# Side-chain replacements in an antibody Fv against a DUF1642 protein

The target was a DUF1642 domain-containing protein from Streptococcus suis: MDGYEIEREKLYTVEIPDPNCLDVVTFLCKENGKVFIGGDIFWDELPNYNWKKEPENQLTESEIKQDFEWAWQFREEV

The starting Fv, with heavy and light chains each numbered sequentially, was: VH: EVKLVESGGGLGQPGGSLRLSCATSGFTFSDHGMNWARQPPGKALEWLGFIRSKALGGTTEYSASVKGRFTISRDNSQGILYLQMNTLRAEDSATYYCARFTNTEISYWGQGTSVTVSS VL: DVLMTQTPLSLPVSLGDQASISCRFSQSPPFKNAYKRIEWYLQKSGQSPKLLIYKASNRASGVPDRFSGSGSGTDFTLKISRVEAEDLGVYYCFQRFQLPPTFGGGTKLEIK

Co-folded model of the target and the binder:
């Protein structure tokens, strides 16, 4: 049993392209164990705010592929 | 300590112009988007527009009520936000506020400057 | 534009009463997590607005725990469990999840 060293599962952010609105970013996020399409607006925020750093926006491969396999192509490793 | 102080309010005439200033201190002004809002006497708050941070290109957005008549600008070296108000109307009479929204537990507003437009 | 309809427009109370203020959006937000851009402000007579609630339910700095925000979809609520004299003024909901940002019409909390 080698359970004393736990492999860190890789986390990804998934930004969904939206060419019609440059002020809005659309991405996968998780709430209460469910993955859904969310978004945010960066029009008046500090440049150091980064949705990619929020834990609810960092997802595993299996979480993404459960209902959003088509979006796996847009992943970025954290 | 973050401070926002509006100035430049006063009496204007219909069709005339006024320029408001918002002097800032206590933060790196160029890193932040800045907003203008107003409140006519006895009425609700109304958002007017904003100007993005330097990093986001300093671009502006306006409410429909002022678009084409008002211009927001910023002097990043002096930390001053401006509102140029052209083609004034009686309905522009209000207290004008500058604000910095943060999406955190603190929101920064100035004390306001009063504008009266009379015919 | 998102029209923010607050009810009631005027809310007369006795000190110690529970108060509830509603804010309804004219259209669904563009994303499920848009609540993160909803705020409540209190404006006392002659003063600038002061932040009470950010991200729909988080109390701002120095705001007592008798204030709570909740809601989902297009309907959001501010509750005051026990009104005190310092709570009197005009309450505004504010959205920044869609251009242009918009305020609600305000709810005046006042003594009966």

All structures and outcomes here were computed predictions, and none was tested by experiment.

## Heavy G33A/light L99I

Once heavy G33A/light L99I was introduced, the predicted interaction strengthened, and this design became the parent sequence. In CDR-H1, heavy Gly33 had only grazed target Asp44, whereas alanine rested against both Trp43 and Asp44. In CDR-L3, light Ile99 traded leucine's contact with target Trp43 for glancing ones with Asp23, Ile41 and Trp43. The added methyl may have filled a small gap, though neither replacement was tested alone.

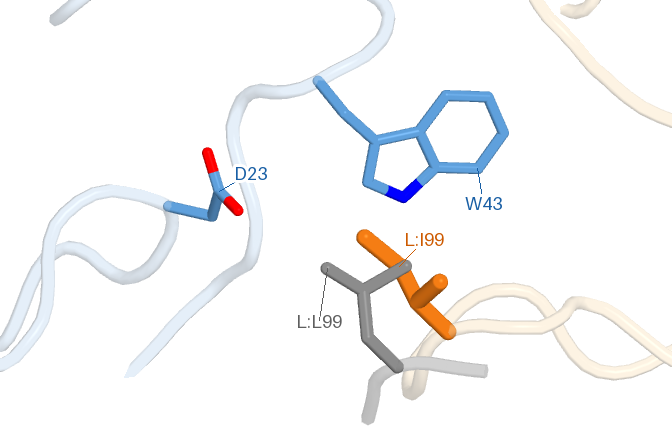
Light L99I, with the old side chain gray, the new one orange, and target Asp23 and Trp43 blue. These views use one predicted model apiece and draw its polar contacts as dashes; the discussion ignores those that don't recur across predictions.

## Light Y35R/K55R

Incorporating light Y35R/K55R reduced predicted affinity. Light Tyr35 in CDR-L1 had hydrogen-bonded to Glu31 on a target strand, which arginine scarcely reached. Light Arg55 in CDR-L2 kept the salt bridge to target Glu54 and added one to Glu56, while heavy Arg52 lost its bridge to target Asp23. Extra positive charge apparently could not make up for well-placed partners.

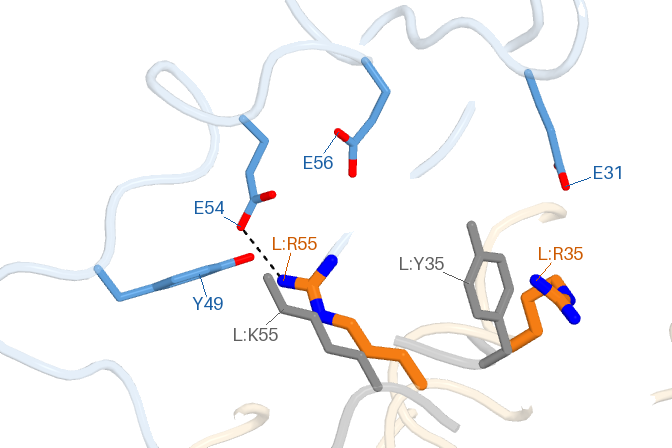
Light Y35R/K55R beside target Glu31, Tyr49, Glu54 and Glu56.

## Heavy F50L/light F31L

For heavy F50L/light F31L, the modelled interface bound far worse. Heavy position 50 in CDR-H2 still met target Trp43. Light Phe31 in CDR-L1 had covered target Val24, Gly38 and Gly39, but leucine reached only Gly39. Both an indole and a glycine-rich strand offer flat surfaces, which probably suited rings better than branched side chains.

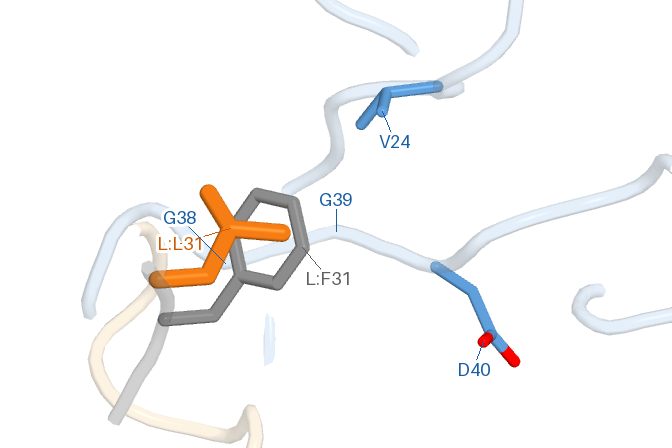
Light F31L with target Val24, Gly38, Gly39 and Asp40.

## Heavy T102S/light F31Y

When it came to heavy T102S/light F31Y, predicted binding got worse. Heavy position 102 in CDR-H3 still brushed target Glu45, and light Tyr31 kept phenylalanine's partners. Light Lys36 no longer lay closely against target Glu56, but the contacts otherwise offered little explanation.

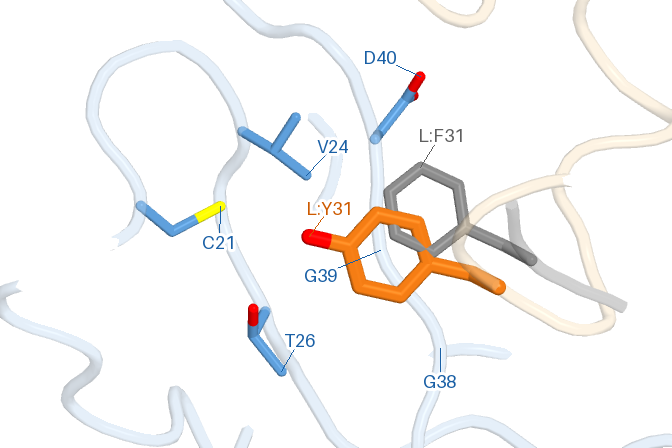
Light F31Y with target Val24, Gly38, Gly39 and their neighbours.

## Heavy R52S/light Y35D

Following heavy R52S/light Y35D, the target was predicted to be bound worse than by the parent sequence. Heavy Ser52 in CDR-H2 gave up the salt bridge to target Asp23. Light Asp35 lost the hydrogen bond to target Glu31, whose charge it may also have repelled. Light Lys36 meanwhile left target Glu56 for Asp40 and the backbone of Gly39.

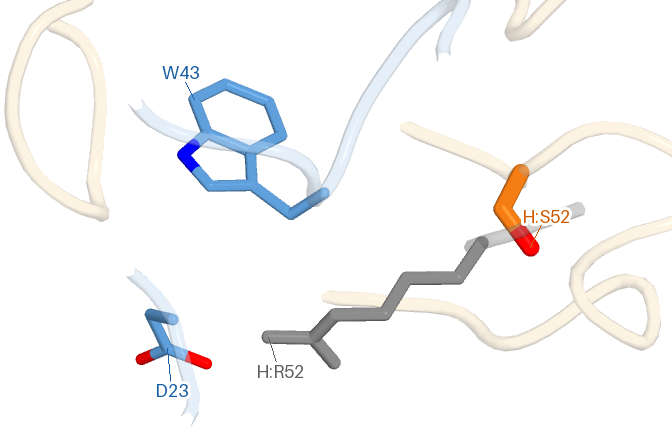
Heavy R52S beside target Asp23 and Trp43.

## Heavy T102H/light I99H

Once heavy T102H/light I99H was introduced, the computed interaction weakened. Heavy His102 lost threonine's faint contact with target Glu45. Light His99 settled against target Trp43 but no longer skimmed Asp23 or Ile41. These modest changes did not show which histidine was responsible.

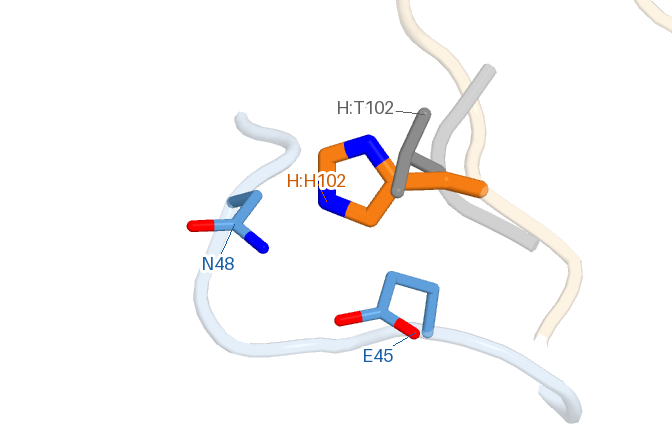
Heavy T102H with target Glu45 and Asn48.

## Heavy L56K/light I99R

Incorporating heavy L56K/light I99R boosted predicted affinity, and both replacements entered the parent sequence. Where isoleucine had made only marginal contact, light Arg99 lay along target Ile41 and Trp43, formed a salt bridge with Asp23 and hydrogen-bonded to the backbone of Phe42. In CDR-H2, heavy position 56 moved from target Phe42 and Trp43 to Asp44, which also gained a hydrogen bond from the backbone of heavy Ser53. Long side chains with positive tips plausibly suited this mixture of hydrophobic and acidic residues, though their contributions could not be separated.

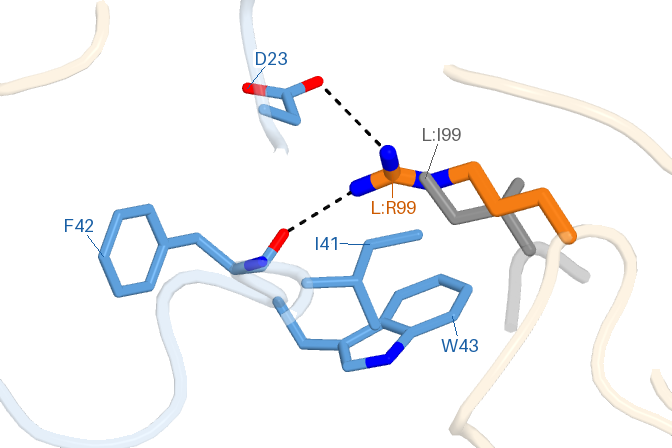
Light I99R with target Asp23, Ile41, Phe42 and Trp43.

## Heavy T104S/light P101V

For heavy T104S/light P101V, the interface was predicted to bind worse. Heavy Thr104 in CDR-H3 had leaned on target Leu46, and light Pro101 in CDR-L3 on target Trp43. Neither new residue held a steady contact, and heavy Asp31 also left target Pro47, suggesting a looser grip along this target loop.

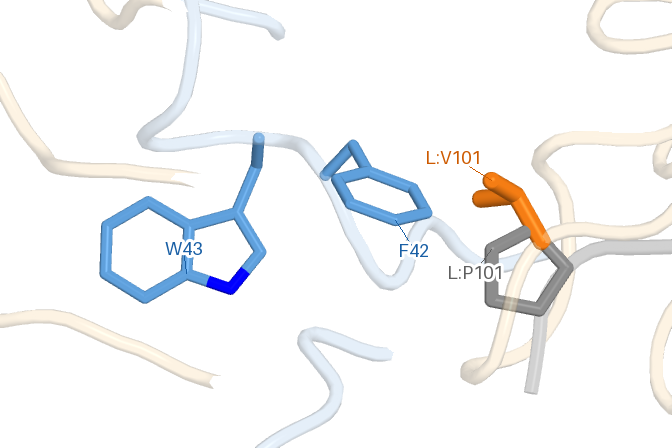
Light P101V beside target Phe42 and Trp43.

## Heavy T102K/light R96H

With heavy T102K/light R96H, modelled binding got worse. Light Arg96 in CDR-L3 had held target Trp43 through packing and a backbone hydrogen bond, and Glu45 through a salt bridge. The shorter, mostly neutral histidine met only Phe42, and heavy Lys102 found no stable partner. The Fv shifted, and heavy Arg52 paired with target Glu45, apparently without making good the loss.

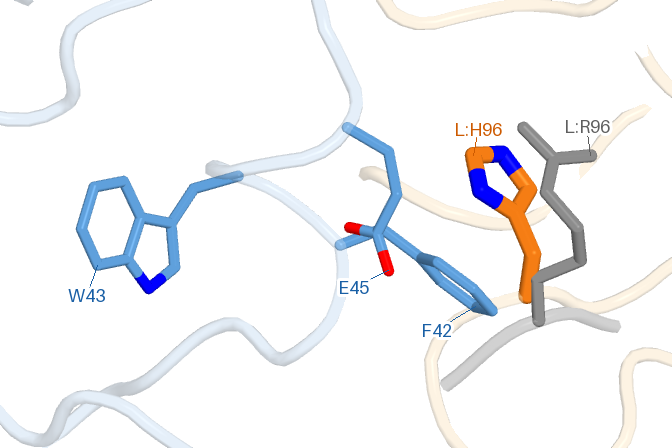
Light R96H with target Phe42, Trp43 and Glu45.

## Heavy R52S/light F97D

Following heavy R52S/light F97D, predicted binding fell far below that of the parent sequence. Heavy Ser52 lost arginine's salt bridge to target Asp23 and its contact with Asp44. Light position 97 in CDR-L3 stayed at the fringe of target Ile41, but now brought negative charge toward an acidic surface. Both designs carrying heavy R52S thus suffered, although each also added an aspartate.

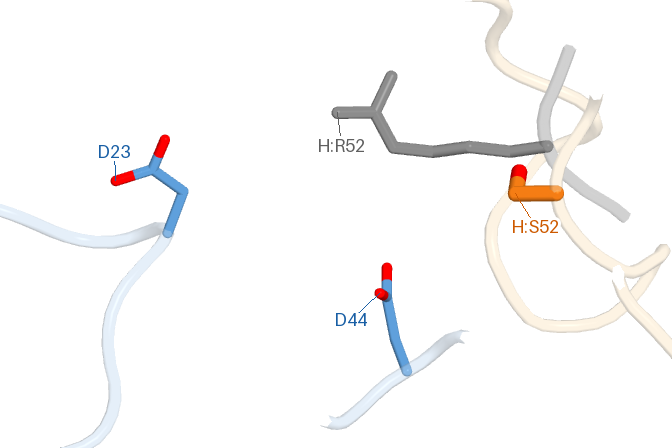
Heavy R52S beside target Asp23 and Asp44.

## Heavy K56L/T102S

Once heavy K56L/T102S was introduced, the predicted interaction weakened sharply. Heavy Leu56 left target Asp44 and only skimmed Phe42 and Trp43, while heavy Ser102 made no lasting contact. Target Asp44 gained salt bridges from light Arg37 and Arg96 but lost its bond to the heavy Ser53 backbone. This suggested that heavy Lys56 mattered, with the caveat that heavy T102S had also appeared in an earlier unfavorable design.

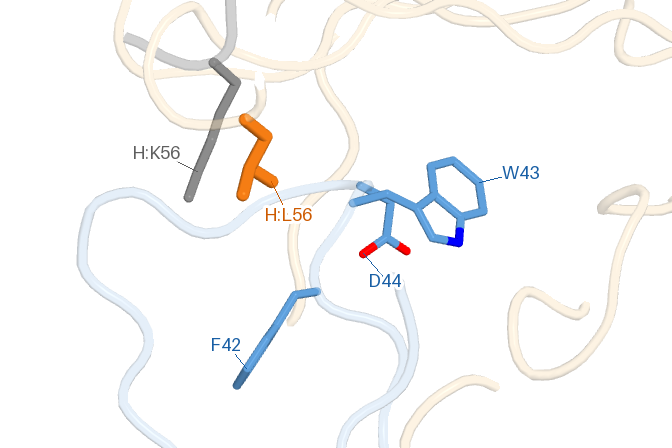
Heavy K56L with target Phe42, Trp43 and Asp44.

## Heavy S53T/light F31V

Incorporating heavy S53T/light F31V greatly reduced computed affinity. Heavy Ser53 had hydrogen-bonded to target Asp44, but threonine bonded to Glu45 instead as the Fv moved on the target. Light Val31 kept target Val24 and Gly39 but lost Gly38. Either the added methyl or the missing ring could have upset the register.

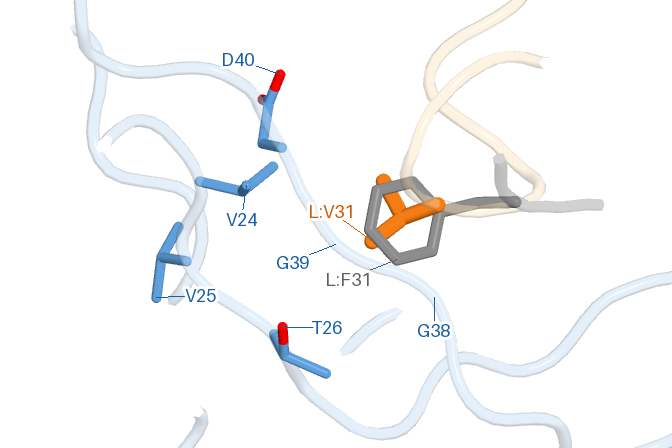
Light F31V with target Val24, Gly38, Gly39 and nearby residues.

## Light Y35R/R99L

For light Y35R/R99L, the modelled interface bound much worse. Light Arg35 lost the hydrogen bond to target Glu31. Light Leu99 retained only target Trp43, having no polar tip for Asp23 or the Phe42 backbone. The complex rearranged, and light Arg37 lost its salt bridge to target Glu45, so the deleted polar contacts may have helped position the Fv.

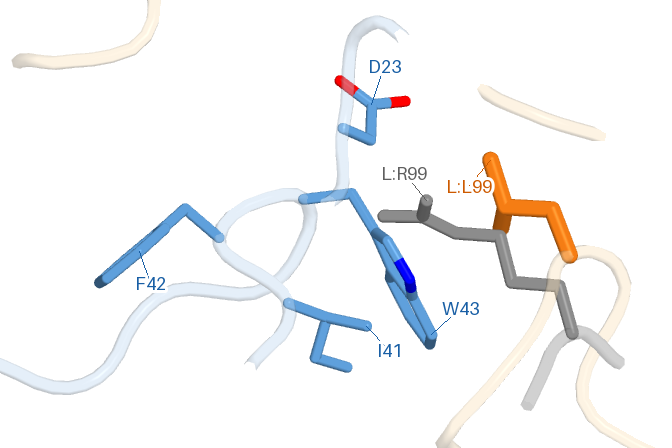
Light R99L with target Asp23, Ile41, Phe42 and Trp43.

## Light F31Y/P101L

When it came to light F31Y/P101L, predicted binding got far worse. Light Tyr31 still covered target Val24, Gly38 and Gly39, and light Leu101 still met Trp43, so the direct contacts did not explain the drop. Added bulk may have disturbed other residues, since the heavy Ser53 backbone released target Asp44 and light Arg99 came away from Ile41.

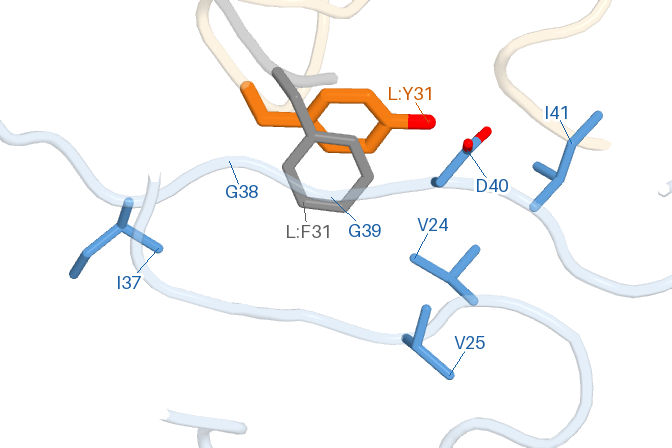
Light F31Y with target Val24, Val25 and Ile37 through Ile41.

## Light K32A/P101A

Following light K32A/P101A, the target was predicted to be bound better than by the parent sequence, and both replacements were carried forward. Light Lys32 in CDR-L1 had sat near target Lys34; alanine removed that likely repulsion and kept the contact with Phe36. Light Ala101 stayed against target Trp43, now joined by heavy framework Trp47. Heavy Lys56 also reached target Phe42, and heavy Arg100 hydrogen-bonded to Asn48. Charge relief, a closer fit around target Trp43, or both could have accounted for the gain.

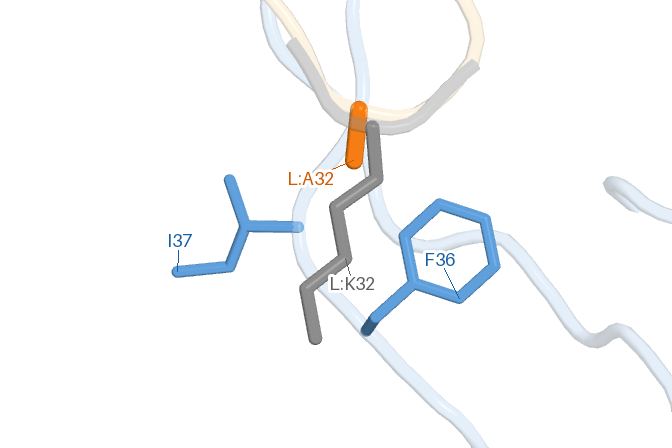
Light K32A beside target Phe36 and Ile37.

## Light F31W/N33L

Once light F31W/N33L was introduced, the computed interaction weakened greatly. Light Asn33 in CDR-L1 had lain against target Phe36 and Gly38 and hydrogen-bonded to the Gly39 backbone. Leucine, whose side chain cannot make that bond, merely grazed Gly39. Light Trp31 kept target Gly38 but lost Gly39 and Asp40, and the Fv shifted, perhaps because the loop no longer fitted the strand.

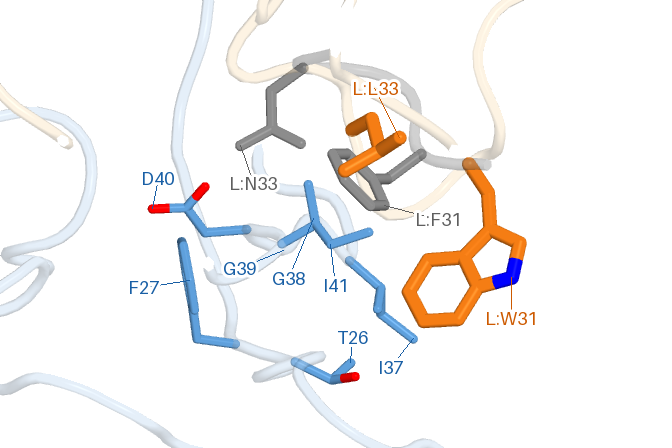
Light F31W/N33L with target Thr26, Phe27 and Ile37 through Ile41.

## Light K36Y/K55R

Incorporating light K36Y/K55R cut predicted affinity steeply. Light Lys36 in CDR-L1 and light Lys55 had formed salt bridges with target Glu56 and Glu54, respectively, and both bridges disappeared. Light Tyr36 met target Asp40 and hydrogen-bonded to Tyr49, while light Arg55 only brushed Tyr49 and Glu54. The new contacts seemingly could not replace the charge pairs.

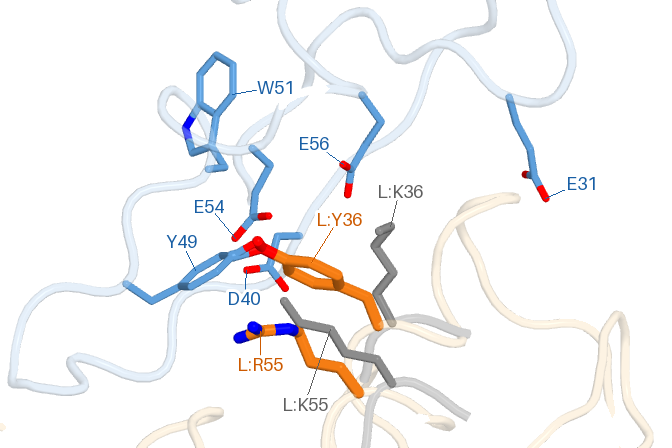
Light K36Y/K55R with target residues including Asp40, Tyr49, Glu54 and Glu56.

## Heavy G33A/L56K with light K32A/L99R/P101A

The best design carried these replacements and was predicted to bind far better than the starting Fv: VH: EVKLVESGGGLGQPGGSLRLSCATSGFTFSDHAMNWARQPPGKALEWLGFIRSKAKGGTTEYSASVKGRFTISRDNSQGILYLQMNTLRAEDSATYYCARFTNTEISYWGQGTSVTVSS VL: DVLMTQTPLSLPVSLGDQASISCRFSQSPPFANAYKRIEWYLQKSGQSPKLLIYKASNRASGVPDRFSGSGSGTDFTLKISRVEAEDLGVYYCFQRFQRPATFGGGTKLEIK

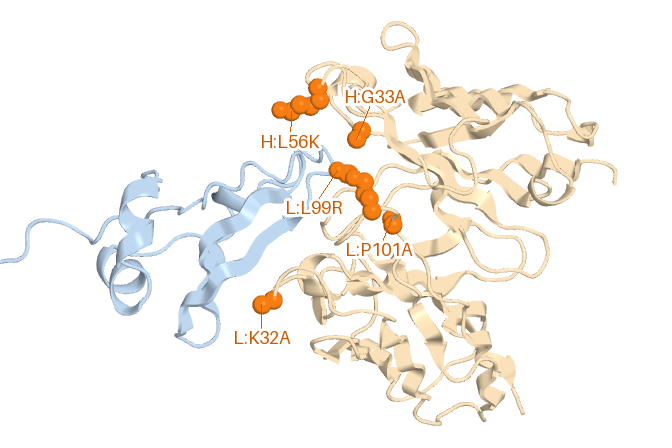
The final complex, with the target pale blue, the Fv pale orange and side chains that differ from the start as orange spheres.

The predictions favored positive side chains placed to meet particular target acids: heavy Arg52 and light Arg99 at Asp23, heavy Lys56 near Asp44, light Arg37 at Asp40 and Glu45, light Arg96 at Glu45, and light Lys36 and Lys55 at Glu56 and Glu54. Around target Trp43 and Asp44, they favored aromatic heavy Trp47 and Phe50 alongside small residues, namely heavy Ala33, hydrogen-bonding heavy Ser53 and light Ala101. Along the target strands, they favored light Phe31 over the glycines, light Asn33 bonded to the backbone and light Tyr35 bonded to Glu31.

They argued against adding acids, shortening the salt-bridging arginines, keeping a positive charge beside target Lys34, or adding one at the cost of an existing hydrogen bond. Every design that changed light Phe31 or heavy Thr102, or enlarged light position 101, also fared worse. Because replacements always came in pairs, each preference at a single position remained an inference.